# Editing a minibinder against a bacterial DUF488 protein

An arginine flanked by two more, one right beside it and one a few residues along, sits in a loop of the target, a bacterial DUF488 domain-containing protein. Glycines leave the backbone of this positively charged loop accessible, and a nearby helix presents a leucine and a tyrosine. All structures and changes in binding described here were computed, not measured.

Target sequence: MRFYTIGVYGSTEQSFFDKLKENKIDTFCDIRQRRGVRGKKYAYVNSLYLQKKLKECGIRYLYVPNLAPTSEIRNIQKKTDKKDNISKSNRVQISKDFELEYKNKVLSTFDFDSFITNLETSSAATNVVLFCVEETAEACHRSIVANALHLKYNNFIKNL

Starting binder: QDDDDDDDDDDDDDDDEVIASYEVYENVGDQEISYLYELFRRGNKAYLYVFLLIGGSFTEWYAQITEEQLEFLLNNPDISLDALLAIAQ

Folding the sequences together gives this model.
């Protein structure tokens, strides 16, 4: 099973879905806490529209809320961003405090073996993408998840 | 009202405190109708955001709501689209 990561900031609708098709993604894991995206610019990843487009592409959509950061964890990053006068769309790196808290409270209780088994048995997943909105994987918890999968299973990882 | 917002408003919602988010799926004849709505605060004001998807087309809007309307929506997560639109005006 091969894992990818993808963001949306800096993309267009066409470039976003072309990346999925080019990499033969068959399973799309949405790991966001907030799935609504206000505004026309990135409306193609608003949960409802996204699910419809993925279905048209033959890509299975899977919501994985147990990998989403909690509101308390998100507030750690919001405080750091505010201190540094950085917006979410301009962030290039997640804070170390966020990373530590996310690992200790979310990943420590996440059943990776069940997650992999469900992907294998229910969808025969081969090319799985982890999604959150930030432009770079390092600005988002998706990089922490991808690294954890690689350390545990020694699987292929690629940031799209 | 929200149509009066400029085009640069589309990529920065970091100041919004999302209280709740709901996805509702309906069918009217052969037409799939689905909508996402979010209850959020910006400063001390409460808002309702709606994303409506009909077939392959979408529209979106948001409106300021009262605290009474916020509490009503929190207690009625299965609200119909017509009732939701009556609140959002």
């Amino acid at each position: 099973m091969r894992f990818y990561t993808i963001g949306v900031y800096g993309s267009t609708e066409q470039s976003f879905f072309d990346k999925l098709k080019e990499n033969k993604i068959d399973t799309f894991c949405d790991i966001r806490q907030r799935r609504g995206v206000r505004g026309k610019k990135y409306a193609y990843v608003n949960s409802l529209y996204l699910q419809k487009k993925l279905k048209e592409c033959g890509i299975r959509y899977l919501y994985v809320p147990n990998l989403a950061p909690t509101s308390e964890i998100r507030n750690i990053q919001k405080k750091t961003d505010k201190k540094d006068n950085i917006s979410k769309s301009n962030r290039v790196q997640i804070s170390k405090d966020f990373e530590l808290e996310y690992k200790n409270k979310v990943l420590s209780t996440f059943d990776f073996d069940s997650f992999i088994t469900n992907l294998e048995t229910s969808s025969a997943a081969t090319n799985v993408v982890l999604f959150c909105v930030e432009e770079t994987a390092e600005a988002c918890h998706r990089s922490i998840v991808a690294n954890a999968l690689h350390l545990k299973y020694n699987n292929f990882i690629k940031n799209l | 009202q929200d149509d009066d917002d400029d085009d640069d408003d589309d990529d920065d919602d970091d100041d919004d405190e999302v209280i709740a988010s709901y996805e509702v799926y309906e069918n009217v004849g052969d037409q799939e109708i689905s909508y996402l709505y979010e209850l959020f605060r910006r400063g001390n004001k409460a808002y309702l955001y709606v994303f409506l998807l009909i077939g392959g087309s979408f529209t979106e809007w948001y409106a300021q709501i009262t605290e009474e309307q916020l509490e009503f929506l929190l207690n009625n997560p299965d609200i119909s689209l017509d009732a939701l639109l009556a609140i959002a005006q």

The 89-residue binder began with an aspartate-rich tail and met the target mainly through four strands. That central arginine, target R35, formed a salt bridge with binder E23, while target R34 paired with binder D13 and E38, and target R38 with binder D16. Binder Y25, L36, F51 and L53 gathered around target L48. Each variant was built from the best design so far, called the reference, and compared with it.

1. S34->H/R42->D/G55->N/F58->M scored below the starting design and was dropped. In the reference, binder F58 rested on target A43, and binder R42 sat near the like charge of target R38. Aspartate might have relieved that repulsion, but the variant could not be placed reliably, leaving the cause of the decline unknown.

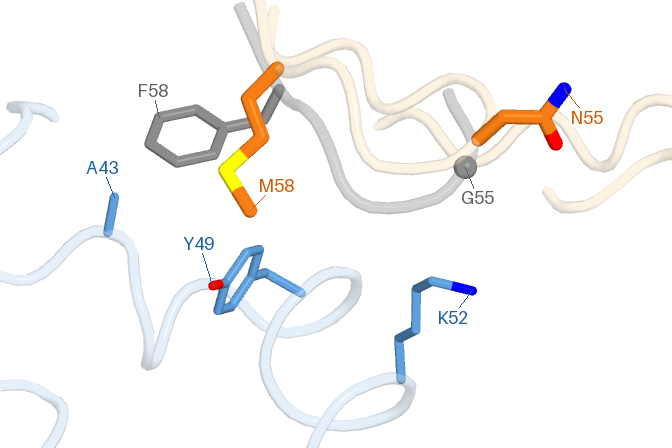
F58->M and G55->N, laid onto the earlier pose near target A43, Y49 and K52, with old side chains gray, new ones orange and target residues blue. Here and below, any dashes link polar atoms that lie close in one sampled model; some don't hold up in repeat predictions, and the text doesn't count them.

2. V18->F made the modelled interaction much stronger and was carried forward. On the first strand, valine had touched target R34, whereas phenylalanine lay against both Q33 and R34. A broad ring probably covers the nonpolar stems of these long side chains better. In the binder's tail, D15 gained a salt bridge to target K82 and D14 lost contact with target K88.

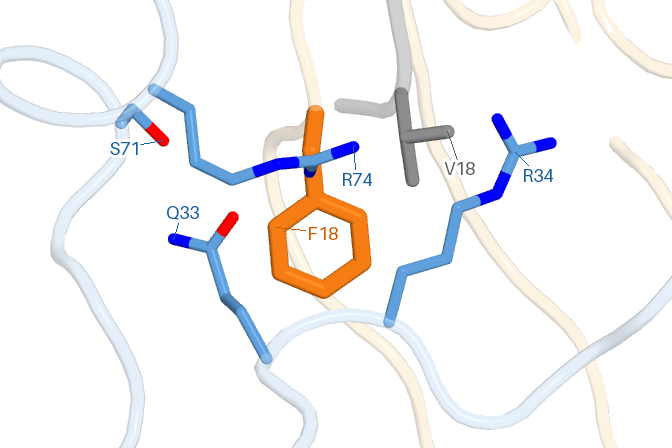
V18->F beside target Q33, R34, S71 and R74.

3. D9->N scored level with the reference and was not kept. Although the pose shifted, neither residue held a lasting contact with the target, suggesting that this tail charge was dispensable.

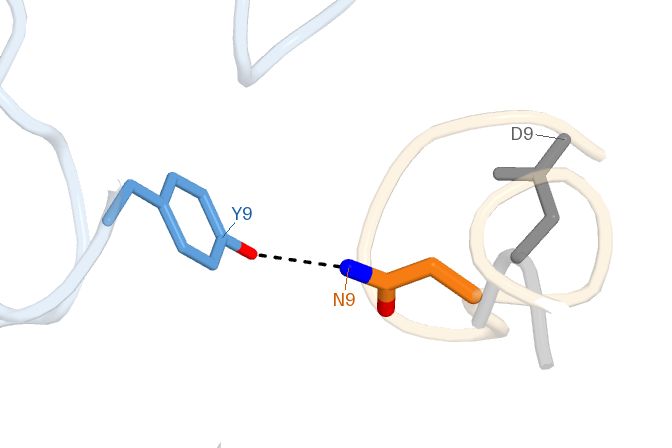
D9->N near target Y9, with the old binder laid onto the new pose.

4. S34->K/E60->Q left the modelled interaction about the same, so the reference stayed. Binder position 34, on the second strand, touched target L48 either way. On the fourth strand, glutamine preserved E60's hydrogen bond to the backbone of target G39 but no longer lay against R38 and G39. In this background, the pair carried no evident net cost.

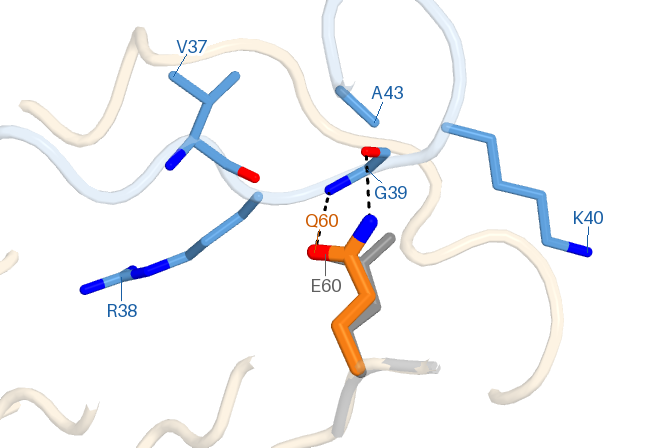
E60->Q beside target V37, R38, G39 and K40.

5. D10->A/L36->V was strongly disfavored by the calculation and discarded. Tail position 10 only grazed target R38 before and after. On the second strand, leucine had spanned target G36 and L48, but the shorter valine reached only L48. Binder E38 gained a salt bridge to target R38 yet lost its hydrogen bond to the G36 backbone, and binder F51 parted from target Y49. This points toward L36->V, though it was not tested alone.

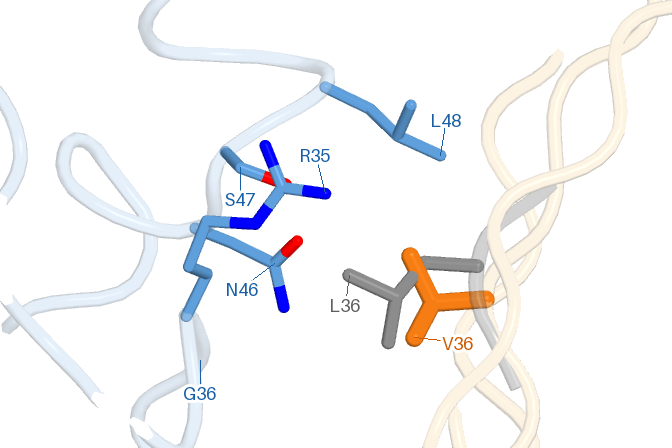
L36->V among target G36, N46, S47 and L48.

6. With Y25->L/L36->A/E38->D/F40->H, the modelled interaction got weaker, and the reference stood. In a shifted pose, binder position 25 let go of target L48, and position 36 of target G36. Binder D38 kept the salt bridge to target R34 but lost the hydrogen bond to the G36 backbone, plausibly because aspartate is a carbon shorter. Binder H40 hydrogen-bonded to target R34, whereas F40 had leaned on R38. The loss cannot be assigned to one edit.

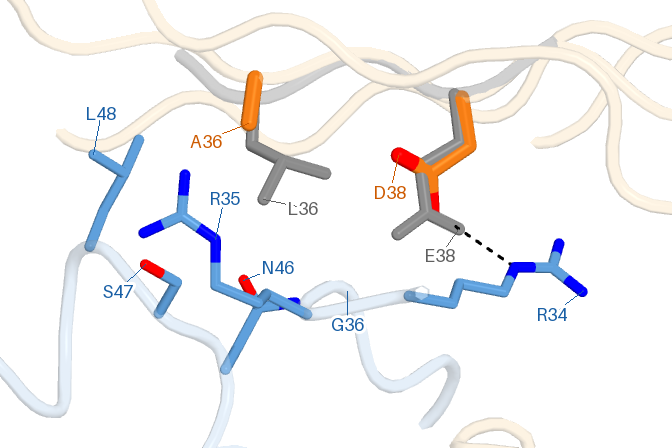
L36->A and E38->D with target R34, R35, G36 and L48.

7. D7->Q/L36->Y/F51->L/G55->W scored below the reference and was set aside. The pose moved, and binder Y36 touched target G36 but not L48. On the third strand, F51 had covered target N46, L48 and Y49, while leucine met G39, K40 and A43 instead. Binder Q7 and W55 found no stable partners, and E23 lost its salt bridge to target R35. Uncovering target L48 may have contributed.

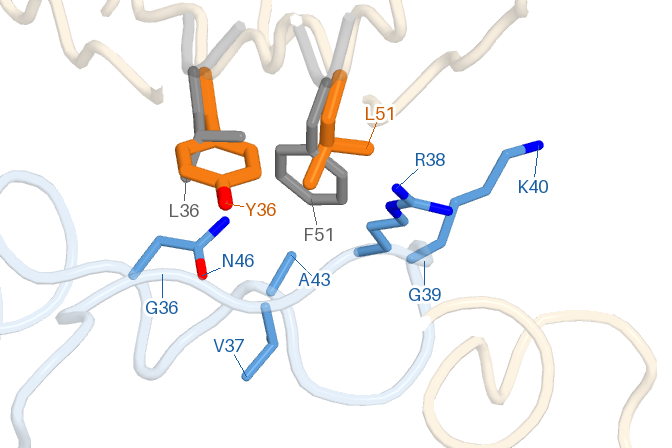
F51->L and L36->Y near target G36, G39, K40 and A43, with the old binder laid onto the new pose.

8. D14->E/F58->L was favored by the calculation and became the reference. On the fourth strand, phenylalanine had contacted target A43 and Y49, while leucine settled against N46 and L48. Tail residue E14 only brushed target K78 and K88. Binder E38 gained a salt bridge to target R38 and binder F51 reached target G36, although binder Y25 and S34 drew away from L48. A better fit at position 58 seems likely, but the edits were not separated.

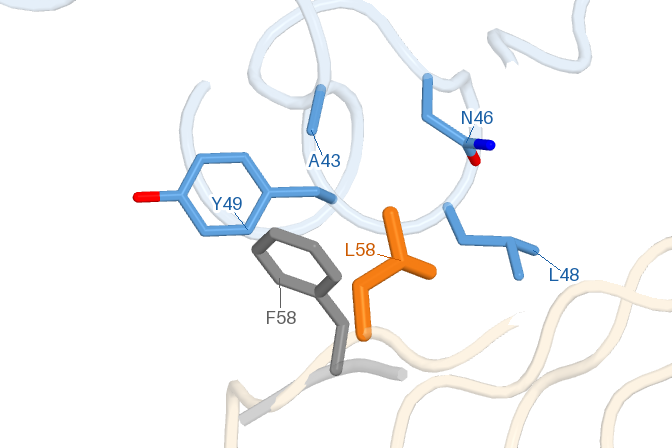
F58->L among target A43, N46, L48 and Y49.

9. D11->W/L58->S weakened the modelled interaction and was rejected. In the tail, tryptophan lay against target R38, where aspartate had skimmed target S87 and S89. Serine gave up leucine's contacts with target N46 and L48. The new aromatic contact may have been too little to offset a small polar residue at position 58.

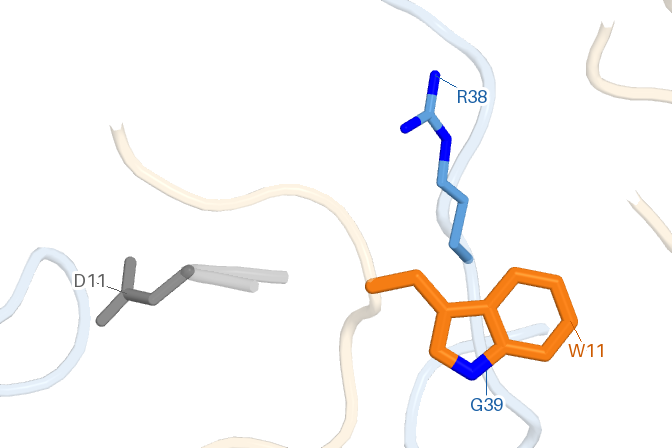
D11->W near target R38 and G39, with the old binder laid onto the new pose.

10. D6->N/D9->N/S21->E/Y49->P scored above the reference, and all four edits were carried forward. On the first strand, S21 had hardly reached target Q33. Glutamate lay along target R35, pairing with its charge and hydrogen-bonding to its backbone. Binder P49 largely gave up tyrosine's contact with target R38, N9 lost aspartate's hydrogen bond to target S89, and position 6 remained unengaged. S21->E offers the clearest chemical explanation, though no variant isolated it.

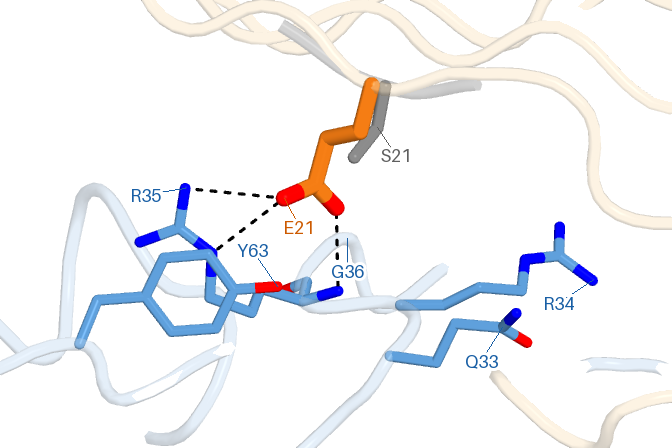
S21->E beside target Q33, R34, R35 and Y63.

11. E21->R/S34->K fell far below the new reference and was dropped. No trustworthy arrangement of the complex emerged. Arginine put a positive charge where glutamate had paired with target R35, so repulsion is a reasonable inference, especially as binder S34 had only grazed target L48 and lysine there had been tolerated in variant 4.

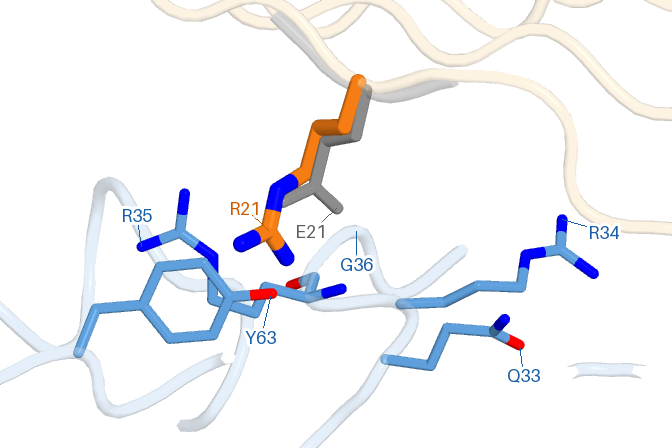
E21->R laid onto the earlier pose, near target Q33, R34 and R35.

12. E21->F/Y25->S/F51->I/E60->R was heavily disfavored by the calculation and not retained. In the reference, binder E21 paired with target R35, Y25 hydrogen-bonded to target Q51, F51 covered target G36 through R38, and E60 held the target's G39 backbone. The variant's position was too uncertain to read, but removing two acids and adding an arginine probably suited this basic loop poorly.

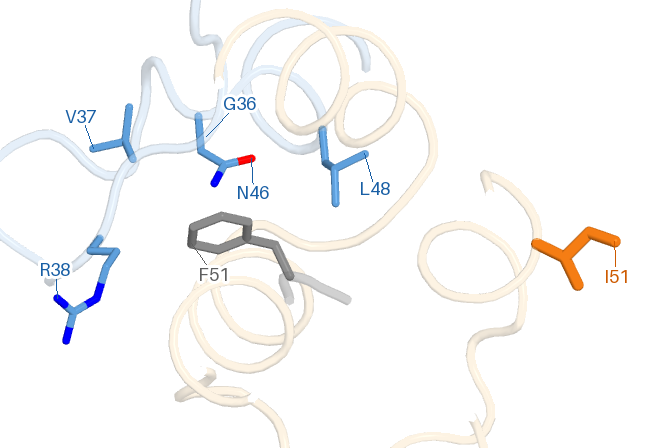
F51->I laid onto the earlier pose, near target G36, V37, R38 and L48.

13. D5->V/E60->Q made the modelled interaction much weaker, leaving the reference in place. Tail residue D5 had no regular partner, whereas binder E60 had lain against target R38 and hydrogen-bonded to the G39 backbone. The variant gave no dependable pose, but those old contacts made position 60 the likelier cause.

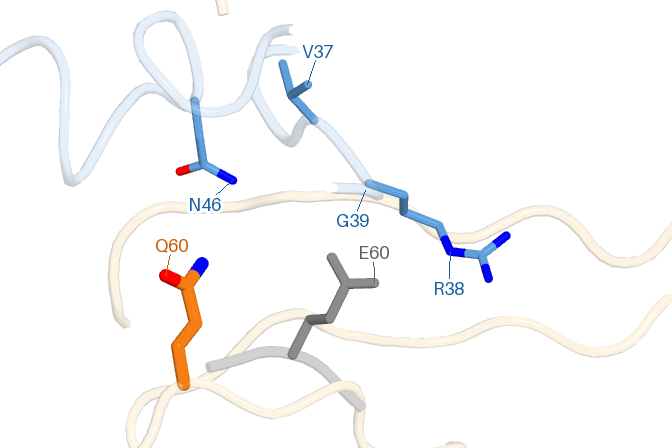
E60->Q laid onto the earlier pose, near target V37, R38, G39 and N46.

14. D7->N/D8->E made little difference to the calculation and was not adopted. Neither tail aspartate had engaged the target consistently, nor did N7. Binder E8 reached target G39 and the backbone of binder F18 gained a hydrogen bond to target S71, without a predicted benefit.

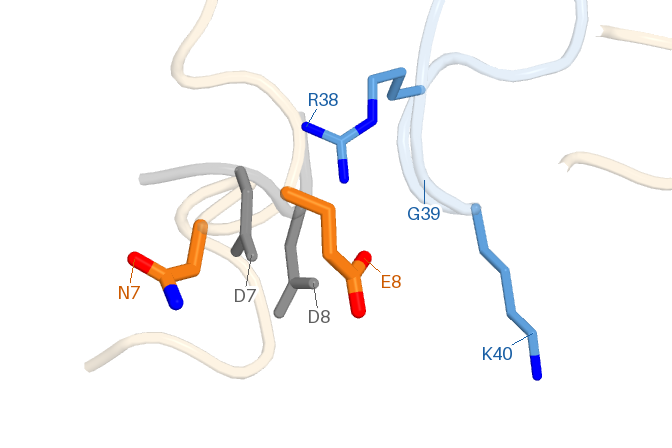
D8->E and D7->N with target R38, G39 and K40.

15. D10->S/D12->I scored about the same as the reference, which stayed. Binder position 10 remained at the fringe of the site. D12 had formed salt bridges with target R34, R74 and K88, while isoleucine merely brushed target Y9. The contacts do not explain why this cost so little, though exposed salt bridges from a presumably mobile tail may be worth less than they appear.

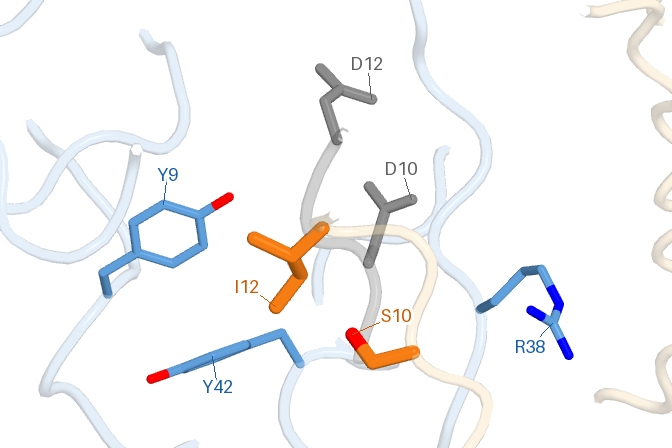
D12->I and D10->S near target Y9, R38 and Y42, with the old binder laid onto the new pose.

16. D10->S/S34->K was neither favored nor disfavored by the calculation, and was left behind. Serine skimmed target R38 and lysine skimmed target L48, much as their predecessors had. Binder D13 gained salt bridges to target R74 and K88, while binder E23 and Y25 lost hydrogen bonds to target S47 and Q51, respectively. These changes may have balanced out.

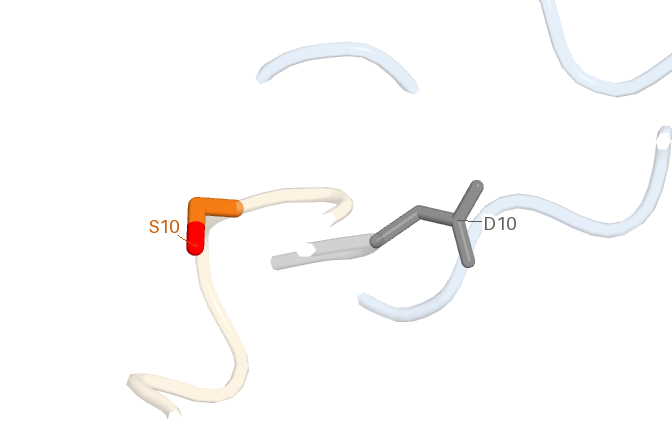
D10->S with the old binder laid onto the new pose and no target residue close enough to draw.

17. E60->Q alone scored far below the reference and was discarded. The complex could no longer be modelled with confidence, so this edit was enough to account for variant 13. Glutamine has nearly glutamate's shape, suggesting that the charge mattered beside target R38 and the G39 backbone. Yet the same edit had been tolerated in variant 4. The accompanying S34->K may have compensated there, or later edits such as Y49->P may have increased reliance on E60.

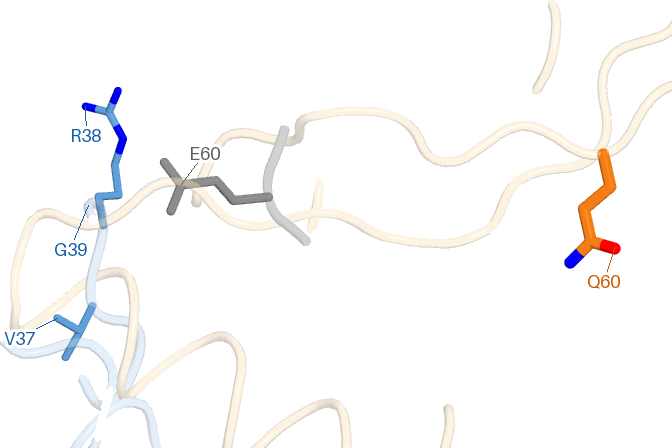
E60->Q laid onto the earlier pose, beside target V37, R38 and G39.

18. F18->H/L58->I left the modelled interaction essentially unchanged and was not kept. Histidine retained phenylalanine's contacts with target Q33 and R34, and its backbone hydrogen-bonded to target S71. Isoleucine touched target N46 but lost L48. Another flat ring and another aliphatic side chain appeared to be acceptable substitutes, at least together.

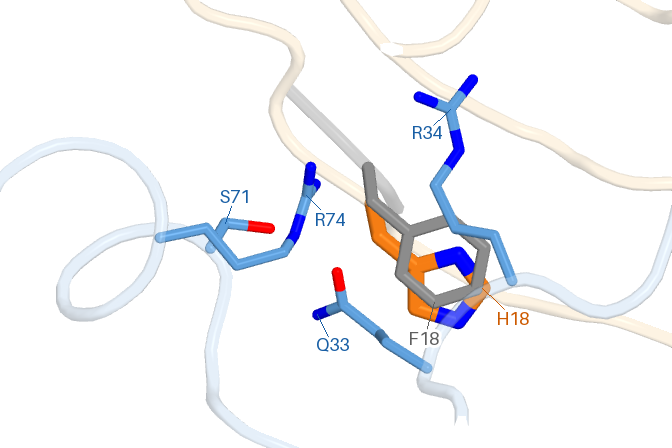
F18->H beside target Q33, R34, S71 and R74.

The best design overall was variant 10, carrying D6->N/D9->N/D14->E/V18->F/S21->E/Y49->P/F58->L. It scored far above the start, and its interface was predicted with confidence.

Final binder: QDDDDNDDNDDDDEDDEFIAEYEVYENVGDQEISYLYELFRRGNKAYLPVFLLIGGSLTEWYAQITEEQLEFLLNNPDISLDALLAIAQ

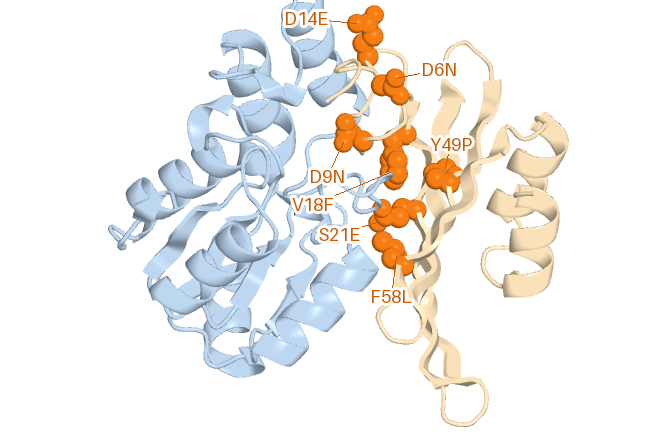
The whole final complex, with the target pale blue, the binder pale orange and side chains that differ from the start as orange spheres.

The predictions favor a binder that meets the target's arginine loop with glutamates held on strands, where they can reach both charges and backbone. Binder E21 and E23 paired with target R35, E38 engaged target R34 and the loop backbone, and E60 sat against target R38 and G39. They also favor a flat ring at binder position 18 over target Q33 and R34, the clearest gain from a single edit. Binder F51 lay across the loop, while leucines at 36, 53 and 58 supplied nonpolar cover for target L48.

The best-supported change to avoid is replacing E60 with glutamine in the final design. Variants with several edits also argue against a positive charge at 21, a smaller or much bulkier residue at 36, and a small polar one at 58. The acidic tail tolerated several substitutions, and new contacts there were a poor guide to predicted binding.